# Substitutions in a minibinder against a TlpA family protein

The target is a TlpA disulfide reductase family protein from Burkholderiales.

Target sequence: MKCFALVACIIFGSNAMGADLSVGSPAPDIQAKLLDSTTVFQLSQQHGKTVIVNFWATWCAPCKAEMPTLQAYFDKHKSDGLEILSISMDDPRDLPEVRKIAQQYSFQVAIKPDANIKALGRIWRMPTTFVIDREGILRKNGQVGDAAITMTELESLVTPLLSKAQ

Starting binder sequence: GLTKREKIIKKIIKEWNKLAKKLGYPILLDPNEDVGKLTYKEAYKIYEYFIENYPNAKELKKILEKLLEVLKKEE

Predicted structure:
């Protein structure tokens, strides 16, 4: 007898923590000017790619602990239609430290003052991660349940969403 | 201009951010955006998360309780 597991869609009510962001719904657009100051990331222009949006700060130890994992995953899958946008929640005064840490990584980095991310709702804890699939559909909302993303979740959730499943 | 109430909320948020950053607790409030937009219900959810995950951070707990008190009076 085949075991069939019903994956219950968790429907979260509106009016909690700002924007009503349901997994399975189209992700709202966001925009960020990258640390290089000449490149603009626009989420709505990333259709065909799976996008990880990650929030961190220079003083957030668990954030910095997971960033090497994100880098390793990016190295493995950047040619499989993966983009990573990592947004620092630091004050502008800390931009030199943000740049120093960002130099260790090859994915895209911005700082909150240079980003329009209000449509993702209130980002009040870190690390926090969103996953948007190749069709622009929200597949992880880090404001609900587990905010961070682990290597296990990267492999189970994000890898199947890539343009070339590995 | 900020109202007197909004000035109080902004001061509490800045106090929170300064101490949370100093002690390494990765929870932030926005002293510009949250002053007029953070509701009691939202702040209470942050407080519940905080006491569940950081039960021994008594000074930070008191700051969040002060914020809840000010936000509760509006509603």
């Amino acid at each position: 007898m085949k075991c069939f597991a019903l994956v219950a869609c968790i429907i979260f009510g509106s009016n909690a923590m700002g924007a009503d962001l349901s997994v399975g719904s189209p992700a709202p657009d966001i925009q960020a000017k990258l640390l290089d100051s000449t490149t603009v990331f626009q989420l709505s222009q990333q259709h065909g790619k799976t996008v990880i949006v990650n929030f961190w700060a220079t003083w957030c130890a668990p954030c910095k602990a997971e960033m090497p994992t994100l880098q390793a995953y990016f190295d493995k899958h950047k040619s499989d239609g993966l983009e990573i946008l990592s947004i620092s929640m630091d004050d502008p005064r800390d931009l030199p430290e943000v740049r120093k840490i960002a130099q260790q990584y090859s994915f895209q980095v911005a700082i909150k003052p240079d980003a329009n991310i209000k449509a993702l709702g209130r980002i009040w804890r870190m690390p926090t991660t969103f996953v948007i699939d190749r069709e622009g559909i929200l597949r992880k909302n880090g404001q609900v349940g587990d905010a961070a993303i682990t290597m296990t979740e990267l492999e189970s959730l994000v890898t199947p969403l890539l343009s070339k499943a590995q | 201009g900020l109202t007197k109430r909004e000035k109080i909320i902004k001061k509490i948020i800045k106090e929170w951010n300064k101490l949370a950053k100093k002690l390494g607790y990765p929870i932030l409030l926005d002293p510009n955006e949250d002053v007029g937009k953070l509701t009691y219900k939202e702040a209470y959810k942050i407080y519940e998360y905080f006491i569940e995950n950081y039960p021994n951070a008594k000074e930070l707990k008191k700051i969040l309780e002060k914020l809840l008190e000010v936000l509760k009076k509006e509603e």

Every structure here is computed, and every binding outcome is inferred from those models rather than measured.

## 1. Ile46Tyr

Q: The starting design is the current lead. Its Ile46, in helix 2, rests against the target's Trp124. Would you expect Ile46Tyr to loosen this binder's hold on the target?

A: Yes, the predicted hold loosens greatly, and no reliable binding arrangement emerges. A tyrosine ring may not fit the space that isoleucine fills beside Trp124. Ile46 stays.

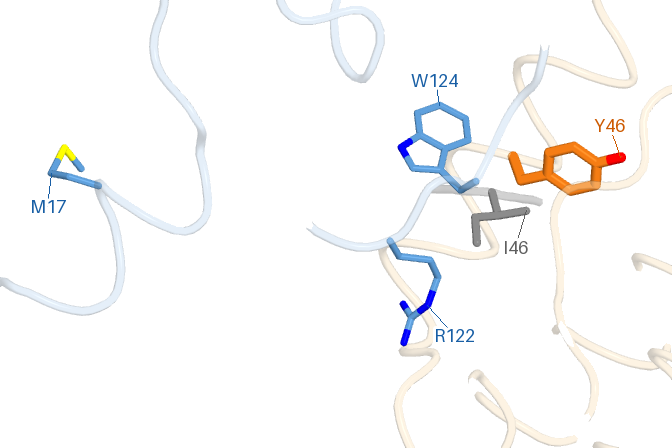
Ile46Tyr, with the old side chain in gray, the new one in orange, and target residues Met17, Arg122 and Trp124 in blue. Each close-up shows one of several predicted models, with close polar atoms joined by dashes; a bond that most other predictions lack is treated as absent in the text.

## 2. Glu42Gln

Q: Glu42, in the binder's helix 2, forms a salt bridge with the target's Arg122. Will the target be bound less tightly after Glu42Gln?

A: Yes, it is predicted to be bound far less tightly, and the mutant's placement becomes uncertain. Glutamine has nearly the shape of glutamate but is neutral, which points to the negative charge as the feature that matters. Glu42 is kept.

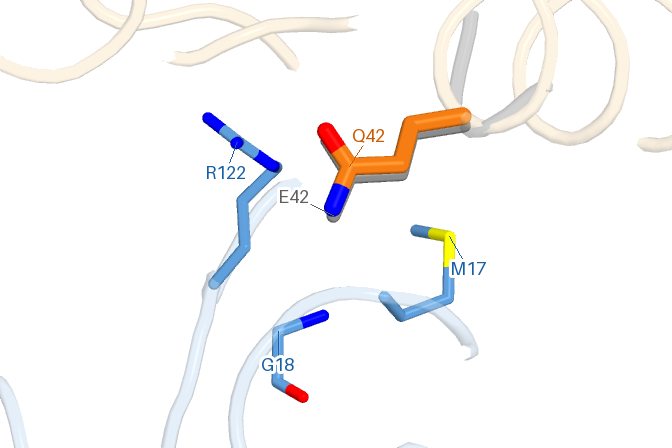
Glu42Gln, laid onto the earlier design's pose, with target residues Met17, Gly18 and Arg122.

## 3. Pro26Ala

Q: Pro26, in the binder's loop, lies against the target's Cys60 and Met126, and its backbone hydrogen-bonds to that of Met126. Does Pro26Ala favour binding or disfavour it?

A: It strongly disfavours predicted binding. Alanine keeps the same partners and the hydrogen bond, and the binder's Asp34 even gains packing against the target's Arg122, so the contacts do not explain the loss. Proline's ring restricts the backbone and may hold the loop in a shape ready to bind. Pro26 stays.

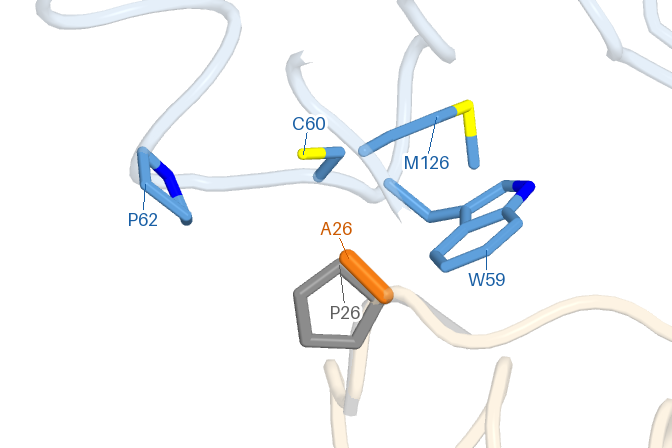
Pro26Ala with target residues Trp59, Cys60, Pro62 and Met126.

## 4. Gly24Ile

Q: Gly24, in the binder's loop, only grazes the target's Trp59. Would swapping the current lead for the Gly24Ile mutant improve our hit against the target?

A: No, it is a large predicted setback, with no trustworthy model of the complex. Glycine can adopt backbone angles that a branched residue tolerates poorly, so isoleucine may distort the turn out of helix 1 or simply crowd it. Gly24 is retained.

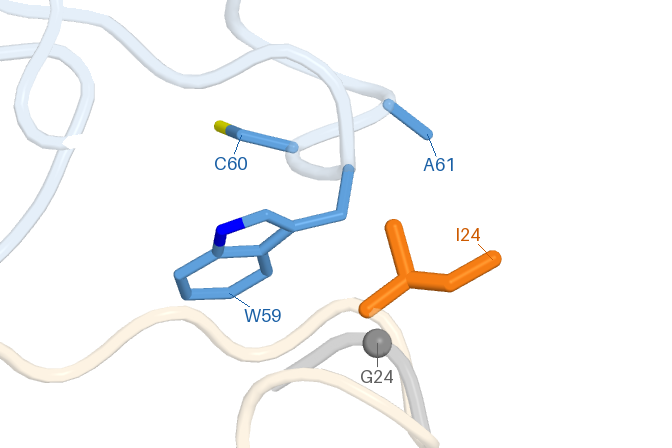
Gly24Ile, superimposed on the earlier design's pose, with target residues Trp59, Cys60 and Ala61.

## 5. Ala20Thr

Q: Ala20, in the binder's helix 1, makes only marginal contact with the target's Trp59. True or false: Ala20Thr would boost the binder's predicted affinity for the target.

A: False; computed affinity stays about level. Threonine is just as peripheral to Trp59, so its extra methyl and hydroxyl groups seem to find little to engage or disturb. The current lead keeps Ala20.

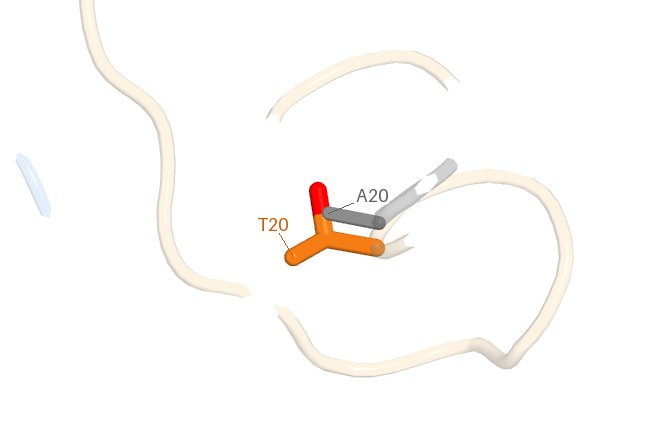
Ala20Thr, with no target residue near enough to be drawn.

## 6. Leu28Gln

Q: Leu28, in the binder's loop, nestles against the target's Trp59 and Met126 and shares a backbone-to-backbone hydrogen bond with its Trp124. Is binding to the target enhanced in the Leu28Gln mutant?

A: Yes, predicted binding is enhanced. Gln28 keeps the Trp59 contact and the backbone bond but no longer leans on Met126, so no added contact accounts for the gain. Perhaps a slender, flexible side chain with a polar tip suits this spot better than a forked hydrophobic one. This mutant becomes the current lead.

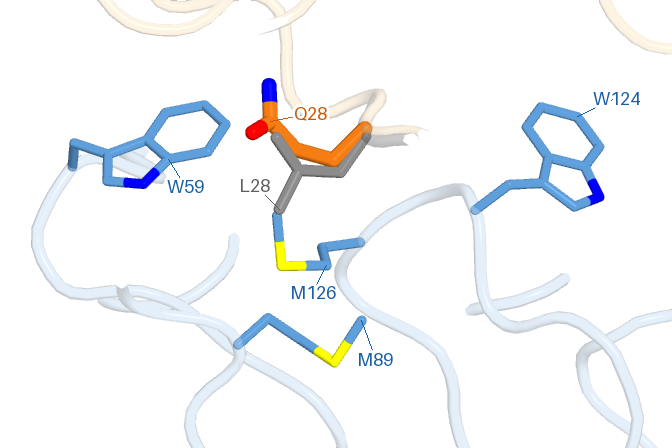
Leu28Gln with target residues Trp59, Met89, Trp124 and Met126.

## 7. Gln28Tyr

Q: The binder's new Gln28 touches the target's Trp59 and pairs its backbone with that of the target's Trp124. Would you expect Gln28Tyr to loosen this binder's hold on the target?

A: Yes, the modelled hold loosens sharply. The binder sits differently: Tyr28 meets the target's Trp59, Cys60 and Pro62, and its backbone bond moves to the target's Met126. The ring is probably too bulky for the original arrangement, and the alternative appears to be a poorer fit overall. Gln28 stays.

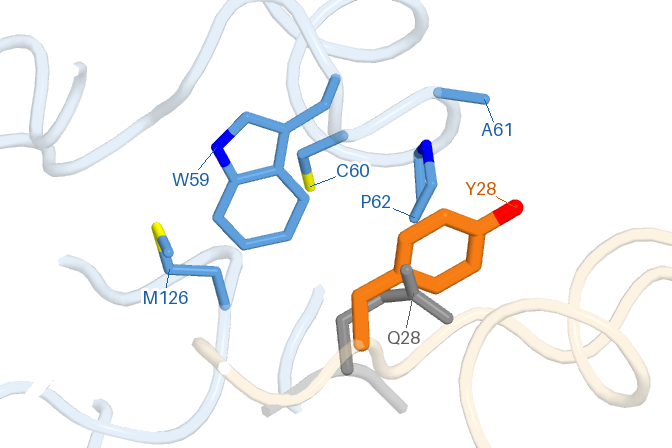
Gln28Tyr, with the old binder laid onto the new pose, beside target residues Trp59, Cys60, Ala61, Pro62 and Met126.

## 8. Glu33Trp

Q: In the current lead, loop residue Glu33 makes a salt bridge with Lys118, on a helix of the target. Will the target be bound less tightly after Glu33Trp?

A: Yes, much less tightly according to the prediction, which fails to settle on a convincing complex. The substitution removes the charge that matches the lysine and adds a large aromatic group. Either could be responsible, and this mutant does not separate them. Glu33 is kept.

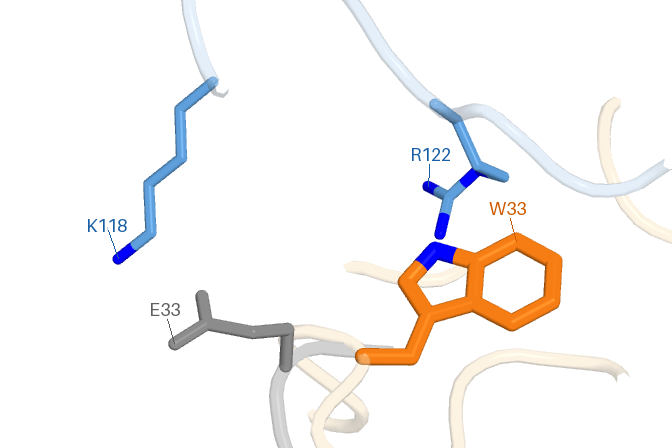
Glu33Trp, laid onto the earlier design's pose, with target residues Lys118 and Arg122.

## 9. Pro26Ala alongside Gln28

Q: With Gln28 in place, the binder's Pro26 still contacts the target's Cys60 and Met126 and bonds to the Met126 backbone. Does Pro26Ala favour binding or disfavour it in this setting?

A: It again disfavours predicted binding by a wide margin, and this time the binder cannot be placed with confidence. The change at position 28 does not seem to relieve the need for proline's stiffness or shape. Pro26 remains.

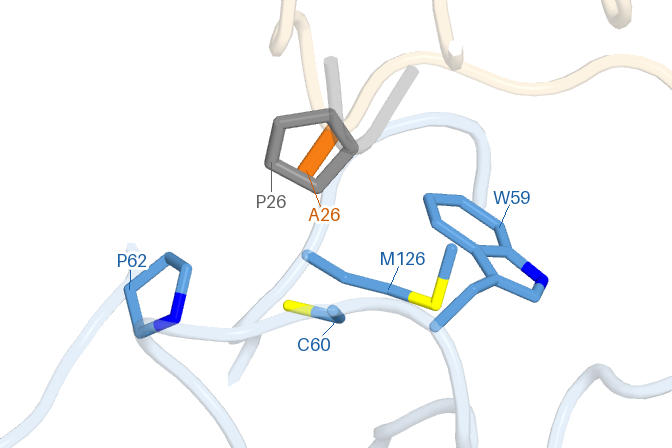
Pro26Ala beside target residues Trp59, Cys60, Pro62 and Met126.

## 10. Leu38Tyr

Q: The binder's loop residue Leu38 presses against the target's Arg122. Would swapping the current lead for the Leu38Tyr mutant improve our hit against the target?

A: No, the prediction is a severe setback, with the binding geometry left in doubt. Leucine can offer a snug nonpolar surface to the long side chain of arginine. A larger, flat ring may spoil that fit or displace the binder's acidic groups around Arg122. Leu38 stays.

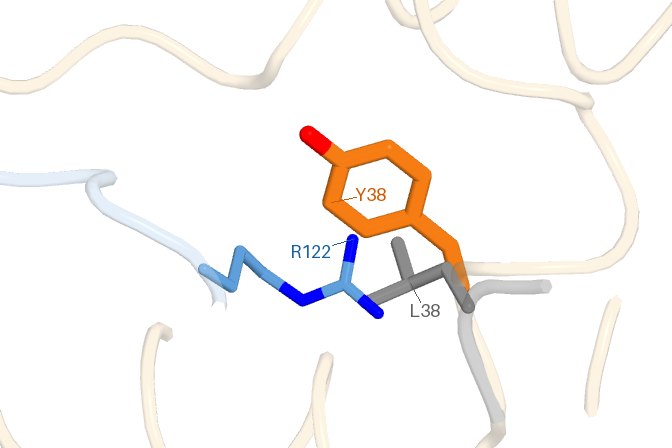
Leu38Tyr, superimposed on the earlier design's pose, with target residue Arg122.

## 11. Glu42Gly

Q: The current lead retains the salt bridge from Glu42 in helix 2 to the target's Arg122. True or false: Glu42Gly would boost the binder's predicted affinity for the target.

A: False; computed affinity falls steeply, and no dependable complex is found. Glycine may weaken the helix, but glutamine, which suits helices well, also fares badly here. The lost charge is the simplest explanation for both. Glu42 is retained.

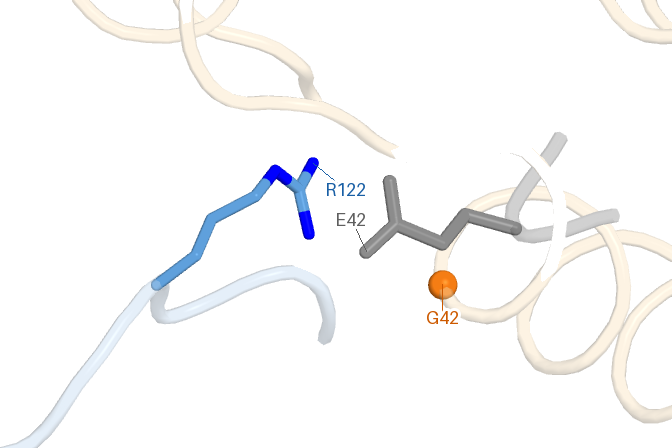
Glu42Gly with target residue Arg122.

## 12. Tyr49Gln

Q: Tyr49, in the binder's helix 2, lies against the target's Trp124 and Arg125. Is binding to the target enhanced in the Tyr49Gln mutant?

A: No, predicted binding is essentially unaltered. Gln49 leaves Arg125, still touches Trp124, and hydrogen-bonds both to that residue and to the backbone of the target's Gln143. Elsewhere, the binder's Trp16 and Ile27 gain contact with the target's Trp124 and Arg125, respectively. A salt bridge forms from binder Glu33 to target Lys112, while the one from binder Lys21 to target Asp94 disappears. The gains and losses plausibly cancel, and the current lead keeps Tyr49.

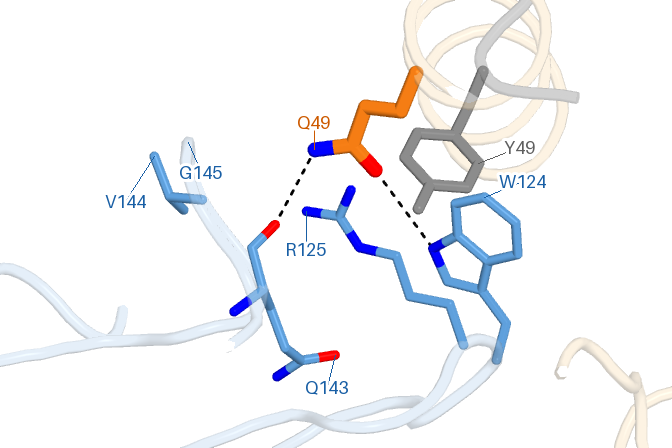
Tyr49Gln with target residues Trp124, Arg125, Gln143, Val144 and Gly145.

## 13. Leu38Val

Q: Leu38, in the binder's loop, provides a nonpolar contact for the target's Arg122. Would you expect Leu38Val to loosen this binder's hold on the target?

A: Yes, the predicted hold is far looser, and the bound position is unresolved. Valine is also hydrophobic, but it is shorter and branches closer to the backbone. Since the larger tyrosine is costly too, the site appears to depend on leucine's particular reach and shape. Leu38 stays.

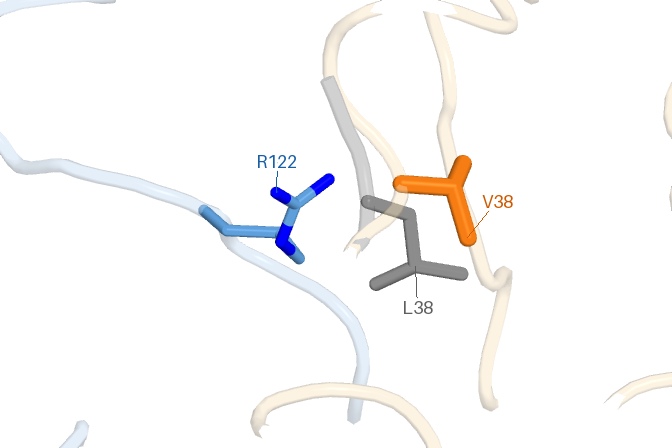
Leu38Val, laid onto the earlier design's pose, with target residue Arg122.

## 14. Pro26Tyr

Q: The binder's loop sets Pro26 against the target's Cys60 and Met126, with a backbone hydrogen bond to the latter. Will the target be bound less tightly after Pro26Tyr?

A: Yes, modelled binding is much weaker, and no credible docking results. Tyrosine offers more surface than alanine, but it likewise lacks proline's backbone constraint and may also be too large for the site. Pro26 is kept.

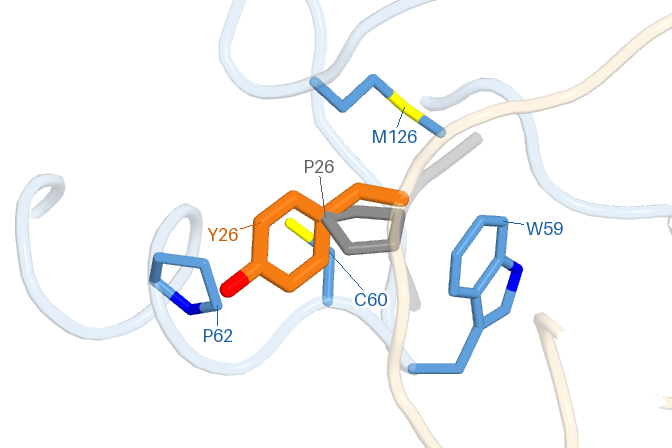
Pro26Tyr with target residues Trp59, Cys60, Pro62 and Met126.

## 15. Ile46Leu

Q: Ile46, in the binder's helix 2, still sits against the target's Trp124. Does Ile46Leu favour binding or disfavour it?

A: It heavily disfavours predicted binding, leaving no clear bound arrangement. The two residues are isomers that differ in where they branch. Together with the tyrosine result, this suggests that exact shape matters here, whether for meeting Trp124 or for the binder's own packing. Ile46 remains.

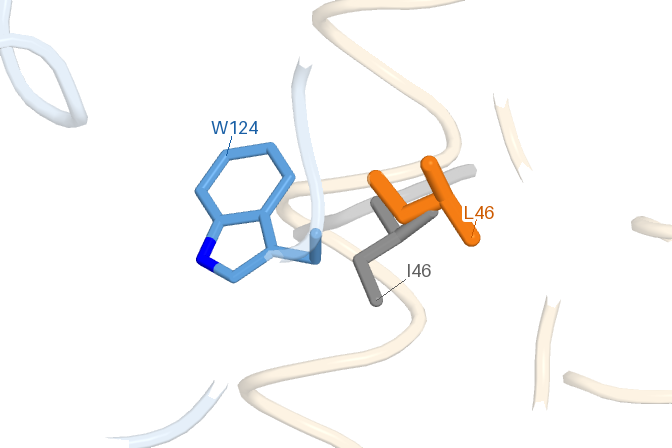
Ile46Leu with target residue Trp124.

## 16. Lys37Ser

Q: Lys37, in the binder's loop, only brushes the target's Arg122. Would swapping the current lead for the Lys37Ser mutant improve our hit against the target?

A: Yes, it is a predicted improvement. Ser37 hydrogen-bonds to Arg122 through both its backbone and its side chain. These bonds probably help, as may the removal of a positive charge from beside the positive arginine. This mutant, carrying Gln28 and Ser37, becomes the current lead.

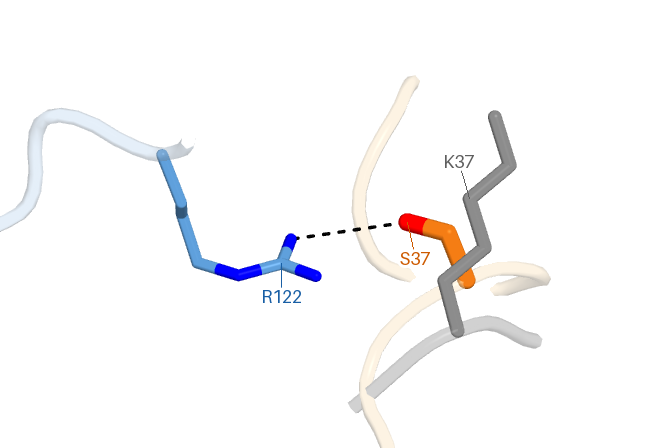
Lys37Ser with target residue Arg122.

## 17. Pro26Val

Q: In the current lead, loop residue Pro26 keeps its contacts with the target's Cys60 and Met126 and its backbone bond to Met126. True or false: Pro26Val would boost the binder's predicted affinity for the target.

A: False; expected affinity drops a long way. Val26 preserves those interactions and also reaches the target's Trp59 and Pro62, but the salt bridges from binder Lys21 to target Asp94 and from binder Glu33 to target Lys118 are lost. Without proline's ring, the loop may shift enough to pull distant pairs apart. Pro26 stays.

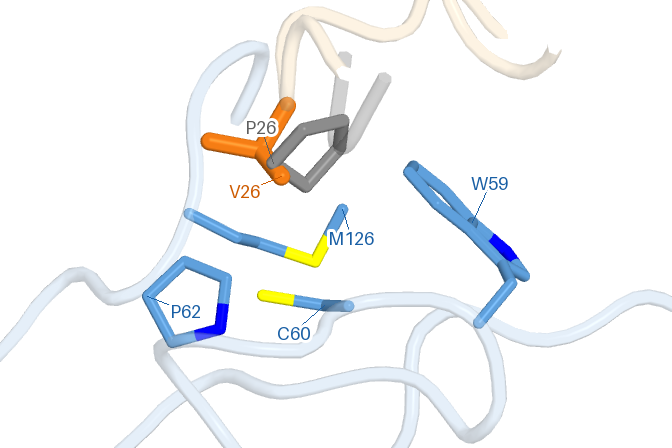
Pro26Val with target residues Trp59, Cys60, Pro62 and Met126.

## 18. Tyr25Ile

Q: Tyr25, in the binder's loop, has only glancing contact with the target's Trp59. Is binding to the target enhanced in the Tyr25Ile mutant?

A: Yes, computed binding is enhanced. Ile25 also scarcely reaches Trp59, and the binder's Ile27 loses its contact with the target's Trp124, so the contacts leave the gain unexplained. One possibility is that isoleucine helps the loop settle against the rest of the binder. This mutant becomes the current lead.

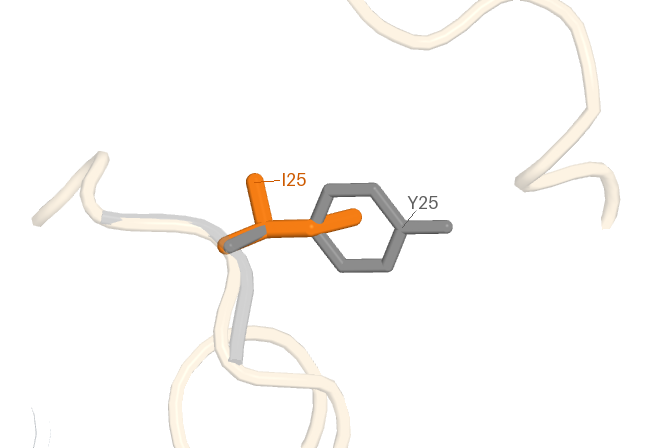
Tyr25Ile, with no target residue close enough to be drawn.

## What the predictions favour

The best design of the series combines Leu28Gln, Lys37Ser and Tyr25Ile. It ranks far above the start in predicted binding, and its interface is modelled with confidence.

Final binder sequence: GLTKREKIIKKIIKEWNKLAKKLGIPIQLDPNEDVGSLTYKEAYKIYEYFIENYPNAKELKKILEKLLEVLKKEE

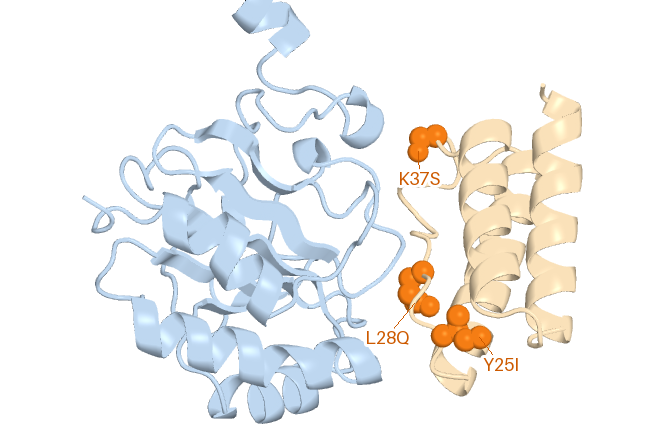
The whole final complex, with the target in pale blue, the binder in pale orange, and the side chains that differ from the start as orange spheres.

The predictions favour a binder loop that lies across the target's Trp59, Cys60 and Met126, with backbone hydrogen bonds from binder positions 26 and 28 to the target's Met126 and Trp124. In that loop, proline at 26 does far better than alanine, valine or tyrosine, and glycine at 24 far better than isoleucine. Position 28 prefers glutamine to leucine and fares badly with tyrosine. Isoleucine outranks tyrosine at 25, perhaps through an indirect effect.

They also favour surrounding the target's Arg122. The binder does this with a negative charge at 42, a small hydrogen-bonding serine in place of lysine at 37, and leucine at 38. Its Asp34 adds a salt bridge there, though that position is untested. Against the target's Trp124, binder position 46 prefers isoleucine, while 49 accepts tyrosine or glutamine about equally.

Further salt bridges join the binder's Lys21, Asp30 and Glu33 to the target's Asp94, Lys112 and Lys118, respectively. Of these binder residues only Glu33 is tested, and it does far better than tryptophan. The predictions argue against removing the charge at 33 or 42, replacing the loop's glycine or proline, or treating hydrophobic residues as interchangeable at 38 and 46, where even a modest change of shape is costly.